The target was a 2Fe-2S ferredoxin-type domain-containing protein from Alteromonadaceae.

Target sequence: MSQQEGRVIAGGIEVVVDGHHKSILEAYEQAGFTPEFHCREGVCGACRTTLVKGEVEYTQSPLANIPKGQILSCCSKPKGTIEVAELPPFKRKIA

Starting minibinder: PPPGAITKAKVREFILKRPDWKRIVEDVRRLLERGGLPPEARENMRNFYDHSPDAEAELRREGLL

Predicted complex (target, then binder):
């Protein structure tokens, strides 16, 4: 696993965000999670999630309001390791 | 105006920072037409879409776009 980029952690589960991902949202999708979104562009706010620890950088300027303690996963990337309140649902059931 | 509301001023700044803003307006239009959006997401996208023509016109008159 590449250690060049950041990590998103919740409940002992880790999602790596590497240099190929445009955003945390893309990293979630590649890892098999089903994040909520509609616009992917920072307009609608549906990709908001609670940031528990750490910081993000915004790769594109968002339009939707971002309440304190929240981030837009569709237009941000972690600075190092961050913790969020919860990951999106995983799309694949374990057989 | 209420805090967090998407205003024309915010849309102007968005357009200046996002070269792909026209594509985003079209994507938002399609999402609004399709329906099924949560209320907050729908309101944000509607405000963005409704303000975009006036924001564009202002920026063009100012020579910024």
């Amino acid at each position: 696993m590449s250690q060049q980029e950041g990590r998103v952690i919740a409940g002992g589960i880790e999602v790596v965000v590497d240099g190929h991902h445009k955003s945390i949202l893309e990293a979630y999708e590649q890892a098999g999670f089903t994040p909520e979104f509609h616009c992917r562009e920072g307009v609608c706010g549906a990709c908001r999630t609670t940031l528990v620890k750490g910081e993000v950088e915004y790769t594109q300027s968002p339009l939707a309001n971002i309440p304190k303690g929240q981030i837009l996963s569709c237009c941000s990337k972690p600075k190092g390791t961050i913790e969020v309140a919860e990951l999106p649902p995983f799309k694949r059931k374990i057989a | 105006p209420p805090p967090g509301a998407i205003t024309k001023a915010k849309v102007r700044e968005f357009i200046l920072k996002r070269p792909d803003w026209k594509r985003i307006v079209e994507d938002v239009r399609r999402l609004l037409e399709r329906g099924g959006l949560p209320p907050e997401a729908r309101e944000n996208m509607r405000n963005f879409y409704d303000h975009s023509p006036d924001a564009e016109a202002e920026l063009r008159r100012e020579g910024l776009l």

Every structure here came from a model, and every effect on binding was predicted from those structures rather than measured.

## Mutant 1: K17Q

We begin in the binder's first helix, where K17 rested against the target's S61 and was changed to glutamine. The K17Q mutant was predicted to be a worse binder than the starting design, which remained the incumbent, our best so far. The mutant could not be placed reliably on the target, so we can only suppose that lysine's long chain or positive charge had been useful.

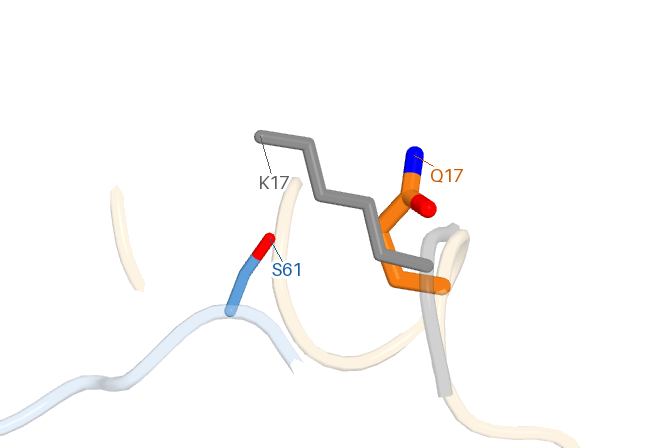
K17Q beside the target's S61, with the old side chain in gray, the new one in orange and target residues in blue. Here and below, any dashes link polar atoms that lie close in one sampled model; the text counts only contacts that most of the models share.

## Mutant 2: R18N and A41L

R18, in the loop after the binder's first helix, formed a salt bridge with the target's E41 and hydrogen bonds to the E41 backbone and to Q60. Binder A41, in the third helix, only grazed the target's H38 and C44. The binder bearing R18N and A41L was expected to stick far worse than the incumbent, and no trustworthy complex emerged. Asparagine lacks arginine's reach and charge, and leucine may have been too bulky, but the effects could not be separated.

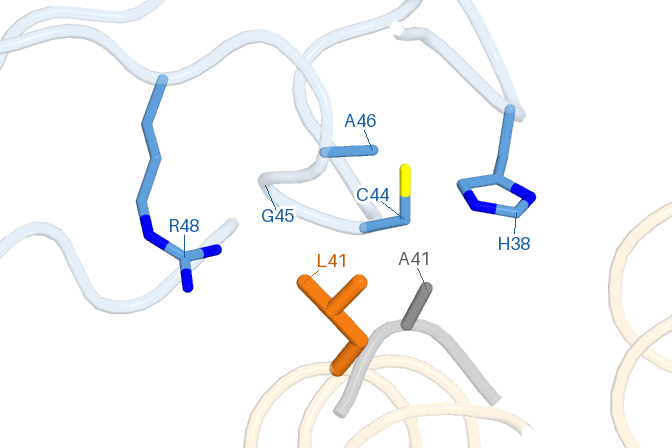
A41L with the target's H38, C44, G45, A46 and R48.

## Mutant 3: R18T and D20N

In the same binder loop, R18 paired with the target's E41, while D20 held a like charge close to that glutamate. Together, R18T and D20N decreased the predicted affinity and left the binding geometry uncertain. Any relief from neutralizing D20 was probably outweighed by losing the arginine.

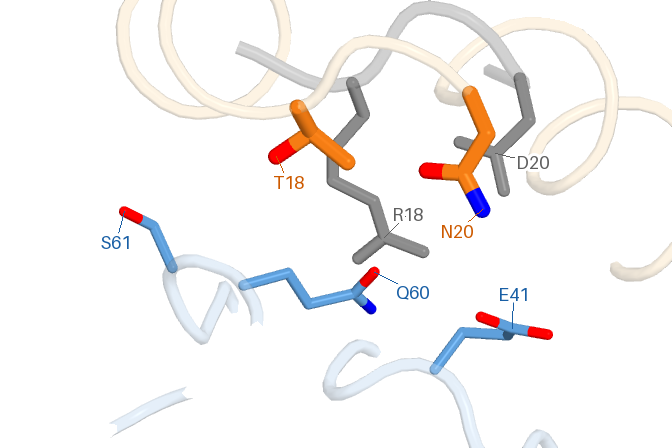
R18T and D20N with the target's E41, Q60 and S61.

## Mutant 4: V11K, R23Y and I24Q

Binder V11, in the first helix, brushed the target's L63. In the second helix, R23 made a salt bridge to the target's E41, and I24 lay against it. For this mutant, computed affinity fell sharply relative to the incumbent, with no dependable bound structure. Putting a charge beside a leucine and taking one away from a glutamate could both have hurt, as could making position 24 polar.

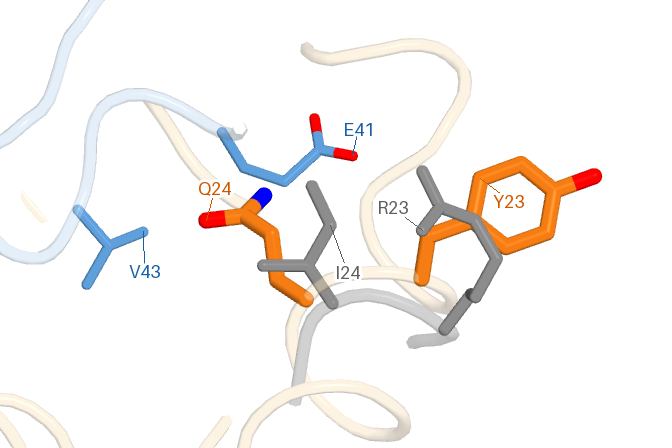
I24Q and R23Y, overlaid on the earlier design's pose, with the target's E41 and V43.

## Mutant 5: F14L

F14, on the binder's first helix, covered the target's hydrophobic V43 and L63. The F14L mutant was modelled as a far worse binder than the incumbent, and its position on the target was unresolved. Since leucine is also hydrophobic, this lone change suggested that the patch needed the size or flat face of the aromatic ring.

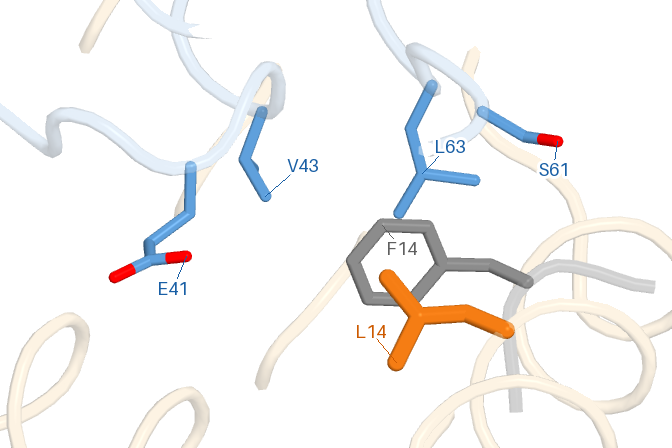
F14L with the target's E41, V43, S61 and L63.

## Mutant 6: V11F and F48M

F48 reached the same target pair, V43 and L63, from the binder's third helix, while V11 sat at the edge of L63. With V11F and F48M, the binder was predicted to stick far worse than the incumbent. There was no reliable complex to inspect. A ring at position 11 apparently could not replace the one removed at 48, and may have caused crowding of its own.

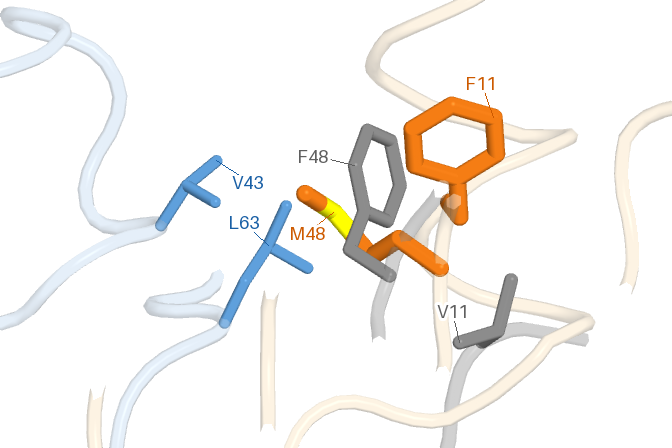
F48M and V11F with the target's V43 and L63.

## Mutant 7: V11I, I24V and D27K

Binder V11 hardly reached the target's L63, I24 leaned on the target's E41, and D27, further along the second helix, had no lasting contact. The three changes increased the predicted affinity, and this mutant became the incumbent.

I11 now packed against L63, and V24 kept the contact with E41. K27 lay along E41, formed a salt bridge with it and hydrogen-bonded to the backbone of the target's C39. Reversing a charge near the glutamate was a plausible source of the gain, as was the slightly larger hydrophobic side chain at 11, but neither was tested alone.

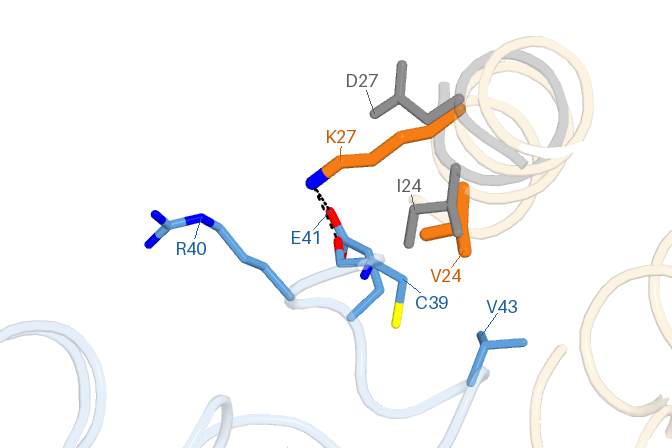
I24V and D27K with the target's C39, R40, E41 and V43.

## Mutant 8: R18Y, N44L and F48T

In the new incumbent, loop residue R18 engaged the target's E41, Q60 and S61. From the binder's third helix, N44 hydrogen-bonded to the backbone of the target's C44, and F48 met its V43 and L63. Predicted affinity fell steeply for this mutant, which found no convincing placement. The changes removed a charge, a hydrogen-bonding amide and an aromatic ring, and any of those losses might have mattered.

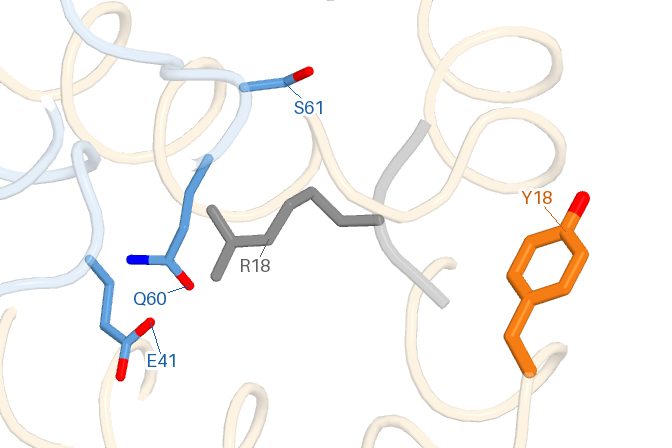
R18Y, overlaid on the earlier design's pose, with the target's E41, Q60 and S61.

## Mutant 9: A41V, N47Q and D50E

All three changes lay in the binder's third helix, where A41 touched the target's C44, and N47 and D50 made no consistent contact. The mutant was computed to be a worse binder than the incumbent. V41 reached the target's H38 and A46 as well as C44, while Q47 and E50 stayed unengaged. The contacts did not explain the loss, a reminder that touching more of the target need not help.

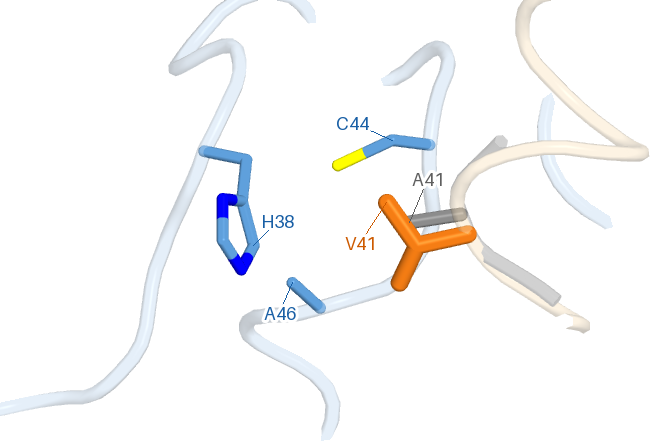
A41V with the target's H38, C44 and A46.

## Mutant 10: L37Y

L37, in the loop between the binder's second and third helices, sat against the target's H38. The binder bearing L37Y was expected to stick less well than the incumbent. Y37 still met H38, while elsewhere binder F14 lost contact with the target's V43. The larger side chain may have fitted less comfortably, though the contacts did not establish a cause.

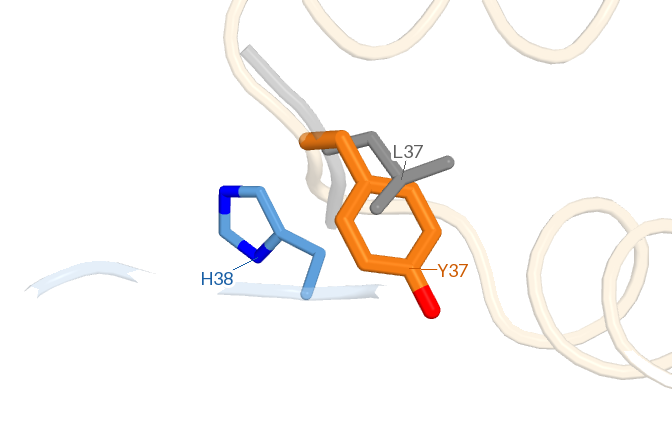
L37Y with the target's H38.

## Mutant 11: F14L and A41L

By now the binder's F14 spanned the target's V43, P62 and L63, and its A41 rested on the target's C44. Changing both to leucine greatly decreased the modelled affinity, and no clear binding mode remained. F14L had already been very costly alone in the starting design, so the missing ring could have accounted for this without any harm from A41L.

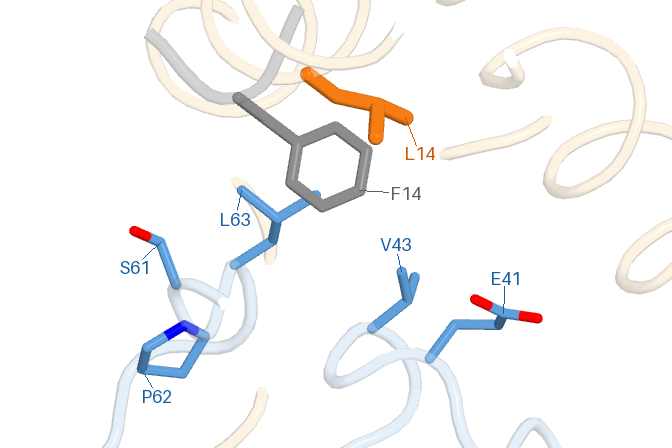
F14L with the target's E41, V43, S61, P62 and L63.

## Mutant 12: K17H, K27E and F48V

Here each binder helix took a change. K17 had touched the target's S61, K27 its C39 and E41, and F48 its V43 and L63. Predicted affinity dropped far below the incumbent's, and the complex was too uncertain to read. Glutamate at 27 probably repelled E41, and valine at 48 probably covered less of the hydrophobic patch, though each change's share was unknown.

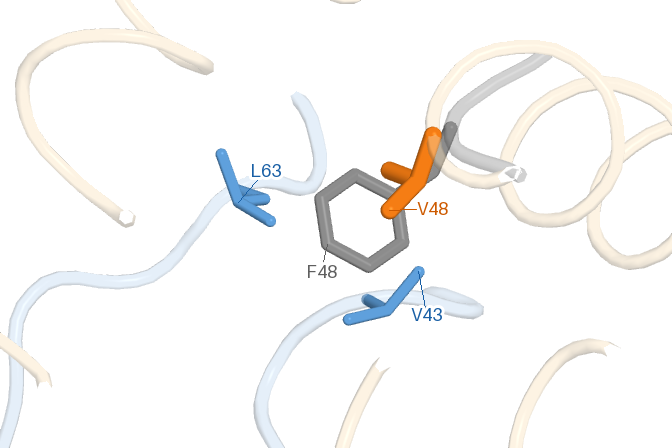
F48V with the target's V43 and L63.

## Mutant 13: K10L and F14I

On the binder's first helix, K10 skimmed the target's L63 and N65, and F14 lay across its V43, P62 and L63. This mutant was predicted to be a much worse binder than the incumbent, with no well-defined place on the target. K10L may have contributed, but the result again fitted the idea that an aliphatic side chain could not stand in for F14.

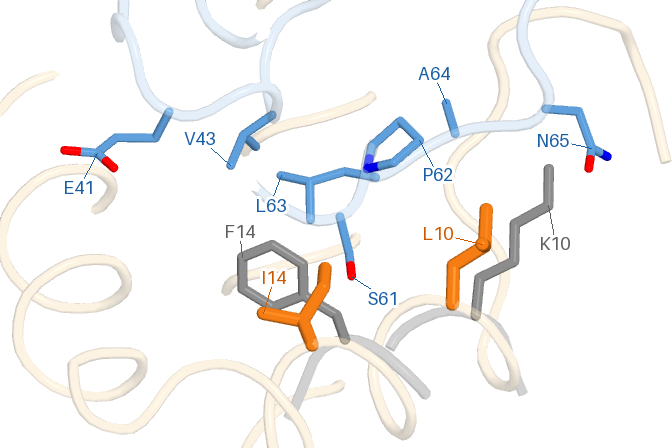
F14I and K10L with target residues including V43, P62, L63 and N65.

## Mutant 14: A5K

A5, in the binder's N-terminal loop, had no persistent contact with the target. The binder bearing A5K was predicted to stick better than the incumbent and took its place.

The backbone of K5 hydrogen-bonded to the target's N65, and binder K10 now packed against N65 too. Since the new bond used the main chain, lysine may have helped indirectly, by shifting the loop. Binder F14 lost its contact with the target's V43, as it had with L37Y, so that loss alone did not decide an outcome.

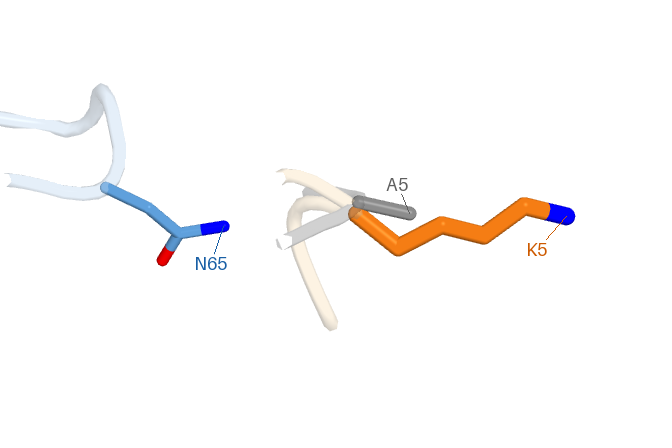
A5K with the target's N65.

## Mutant 15: R18N

The binder's loop residue R18 made a salt bridge with the target's E41, hydrogen-bonded to the backbones of E41 and S61, and leaned on Q60. On its own, R18N decreased the computed affinity.

N18 kept only the packing against Q60. Binder K10 traded its contact with the target's N65 for hydrogen bonds to the backbones of L63 and A64, and binder D20 no longer sat near E41. Those adjustments apparently could not repay the loss of arginine's charge and reach.

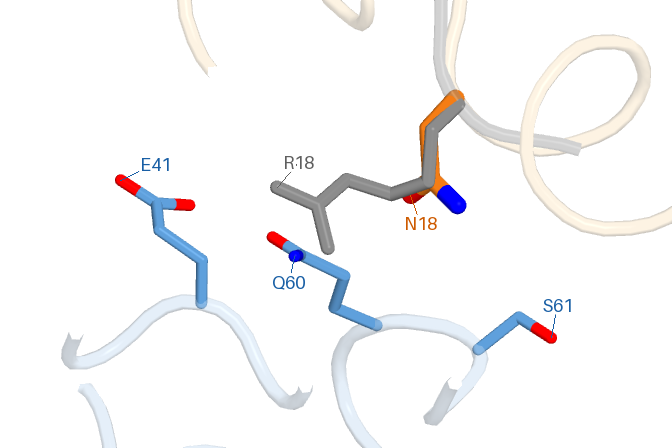
R18N with the target's E41, Q60 and S61.

## Mutant 16: L16K and P38S

L16, on the binder's first helix, made no regular contact with the target, while P38, in the loop before the third helix, pressed against the target's H38. For this mutant, predicted affinity rose, and both changes were carried forward.

K16 stayed off the interface, S38 only grazed H38, and binder F14 regained the target's V43. The contacts at the changed positions offered no explanation. A more polar surface or a more flexible loop might have helped the binder settle.

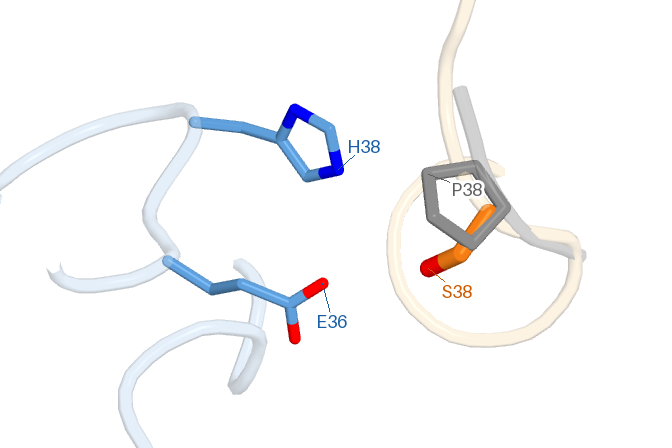
P38S with the target's E36 and H38.

## Mutant 17: P1S and P53S

Neither P1, at the binder's N-terminus, nor P53, in its third helix, had a stable contact with the target. The double serine mutant was modelled as a better binder and became the incumbent. Neither serine engaged the target, so any benefit was presumably indirect, perhaps through the binder's own backbone.

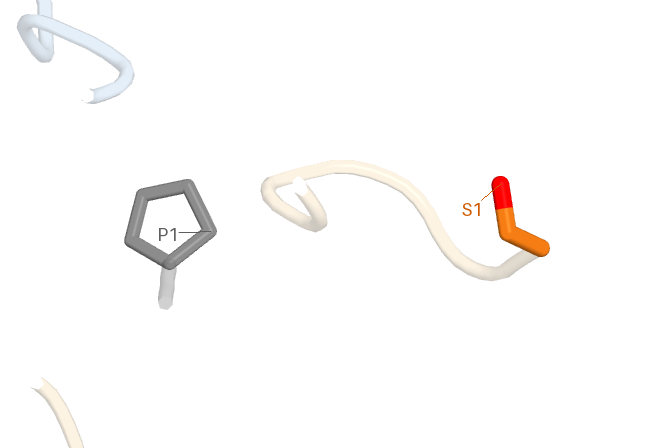
P1S, with the old binder overlaid on the new pose and no target residue near enough to draw.

## The final design

That mutant was the best overall, predicted to bind far better than the starting design, with a confidently modelled interface. It carried P1S, A5K, V11I, L16K, I24V, D27K, P38S and P53S.

Final sequence: SPPGKITKAKIREFIKKRPDWKRVVEKVRRLLERGGLSPEARENMRNFYDHSSDAEAELRREGLL

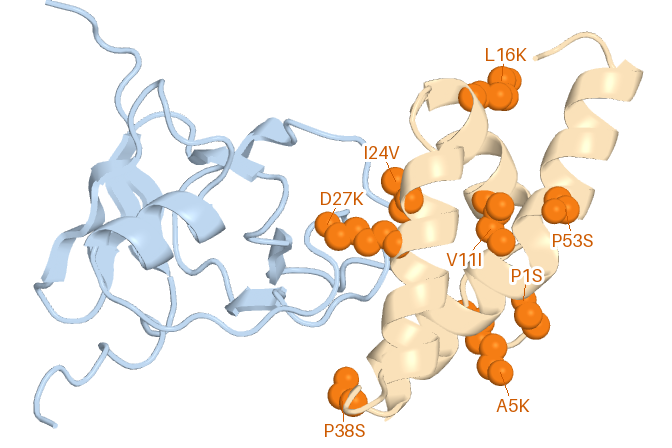
The whole final complex, with the target in pale blue, the binder in pale orange and the side chains that differ from the start as orange spheres.

So what did this target want? First, the predictions favored aromatic cover for its V43 and L63, supplied by binder F14 and F48, with the hydrophobic I6 and I11 also against L63. Every mutant that replaced either phenylalanine fared far worse, though only F14 was changed alone.

Second, they favored long, positively charged side chains around the target's E41, at binder positions 18, 23 and 27, with the most direct evidence for R18. They also preferred lysine to glutamine at binder position 17, beside the target's S61, and lysine to alanine at position 5. In the final model, the target's N65 was held by binder K10 and the backbone of G4, rather than that of K5.

The rest of the interface was less thoroughly tested. Binder L31, L37, A41, N44 and M45 lined the target's H38, C39 and C44, and binder E40 paired with the target's R48. Here the predictions favored keeping leucine at 37 and, less certainly, alanine at 41. They argued against adding bulk at those positions, giving up either aromatic ring, or withdrawing positive charge from around the target's E41.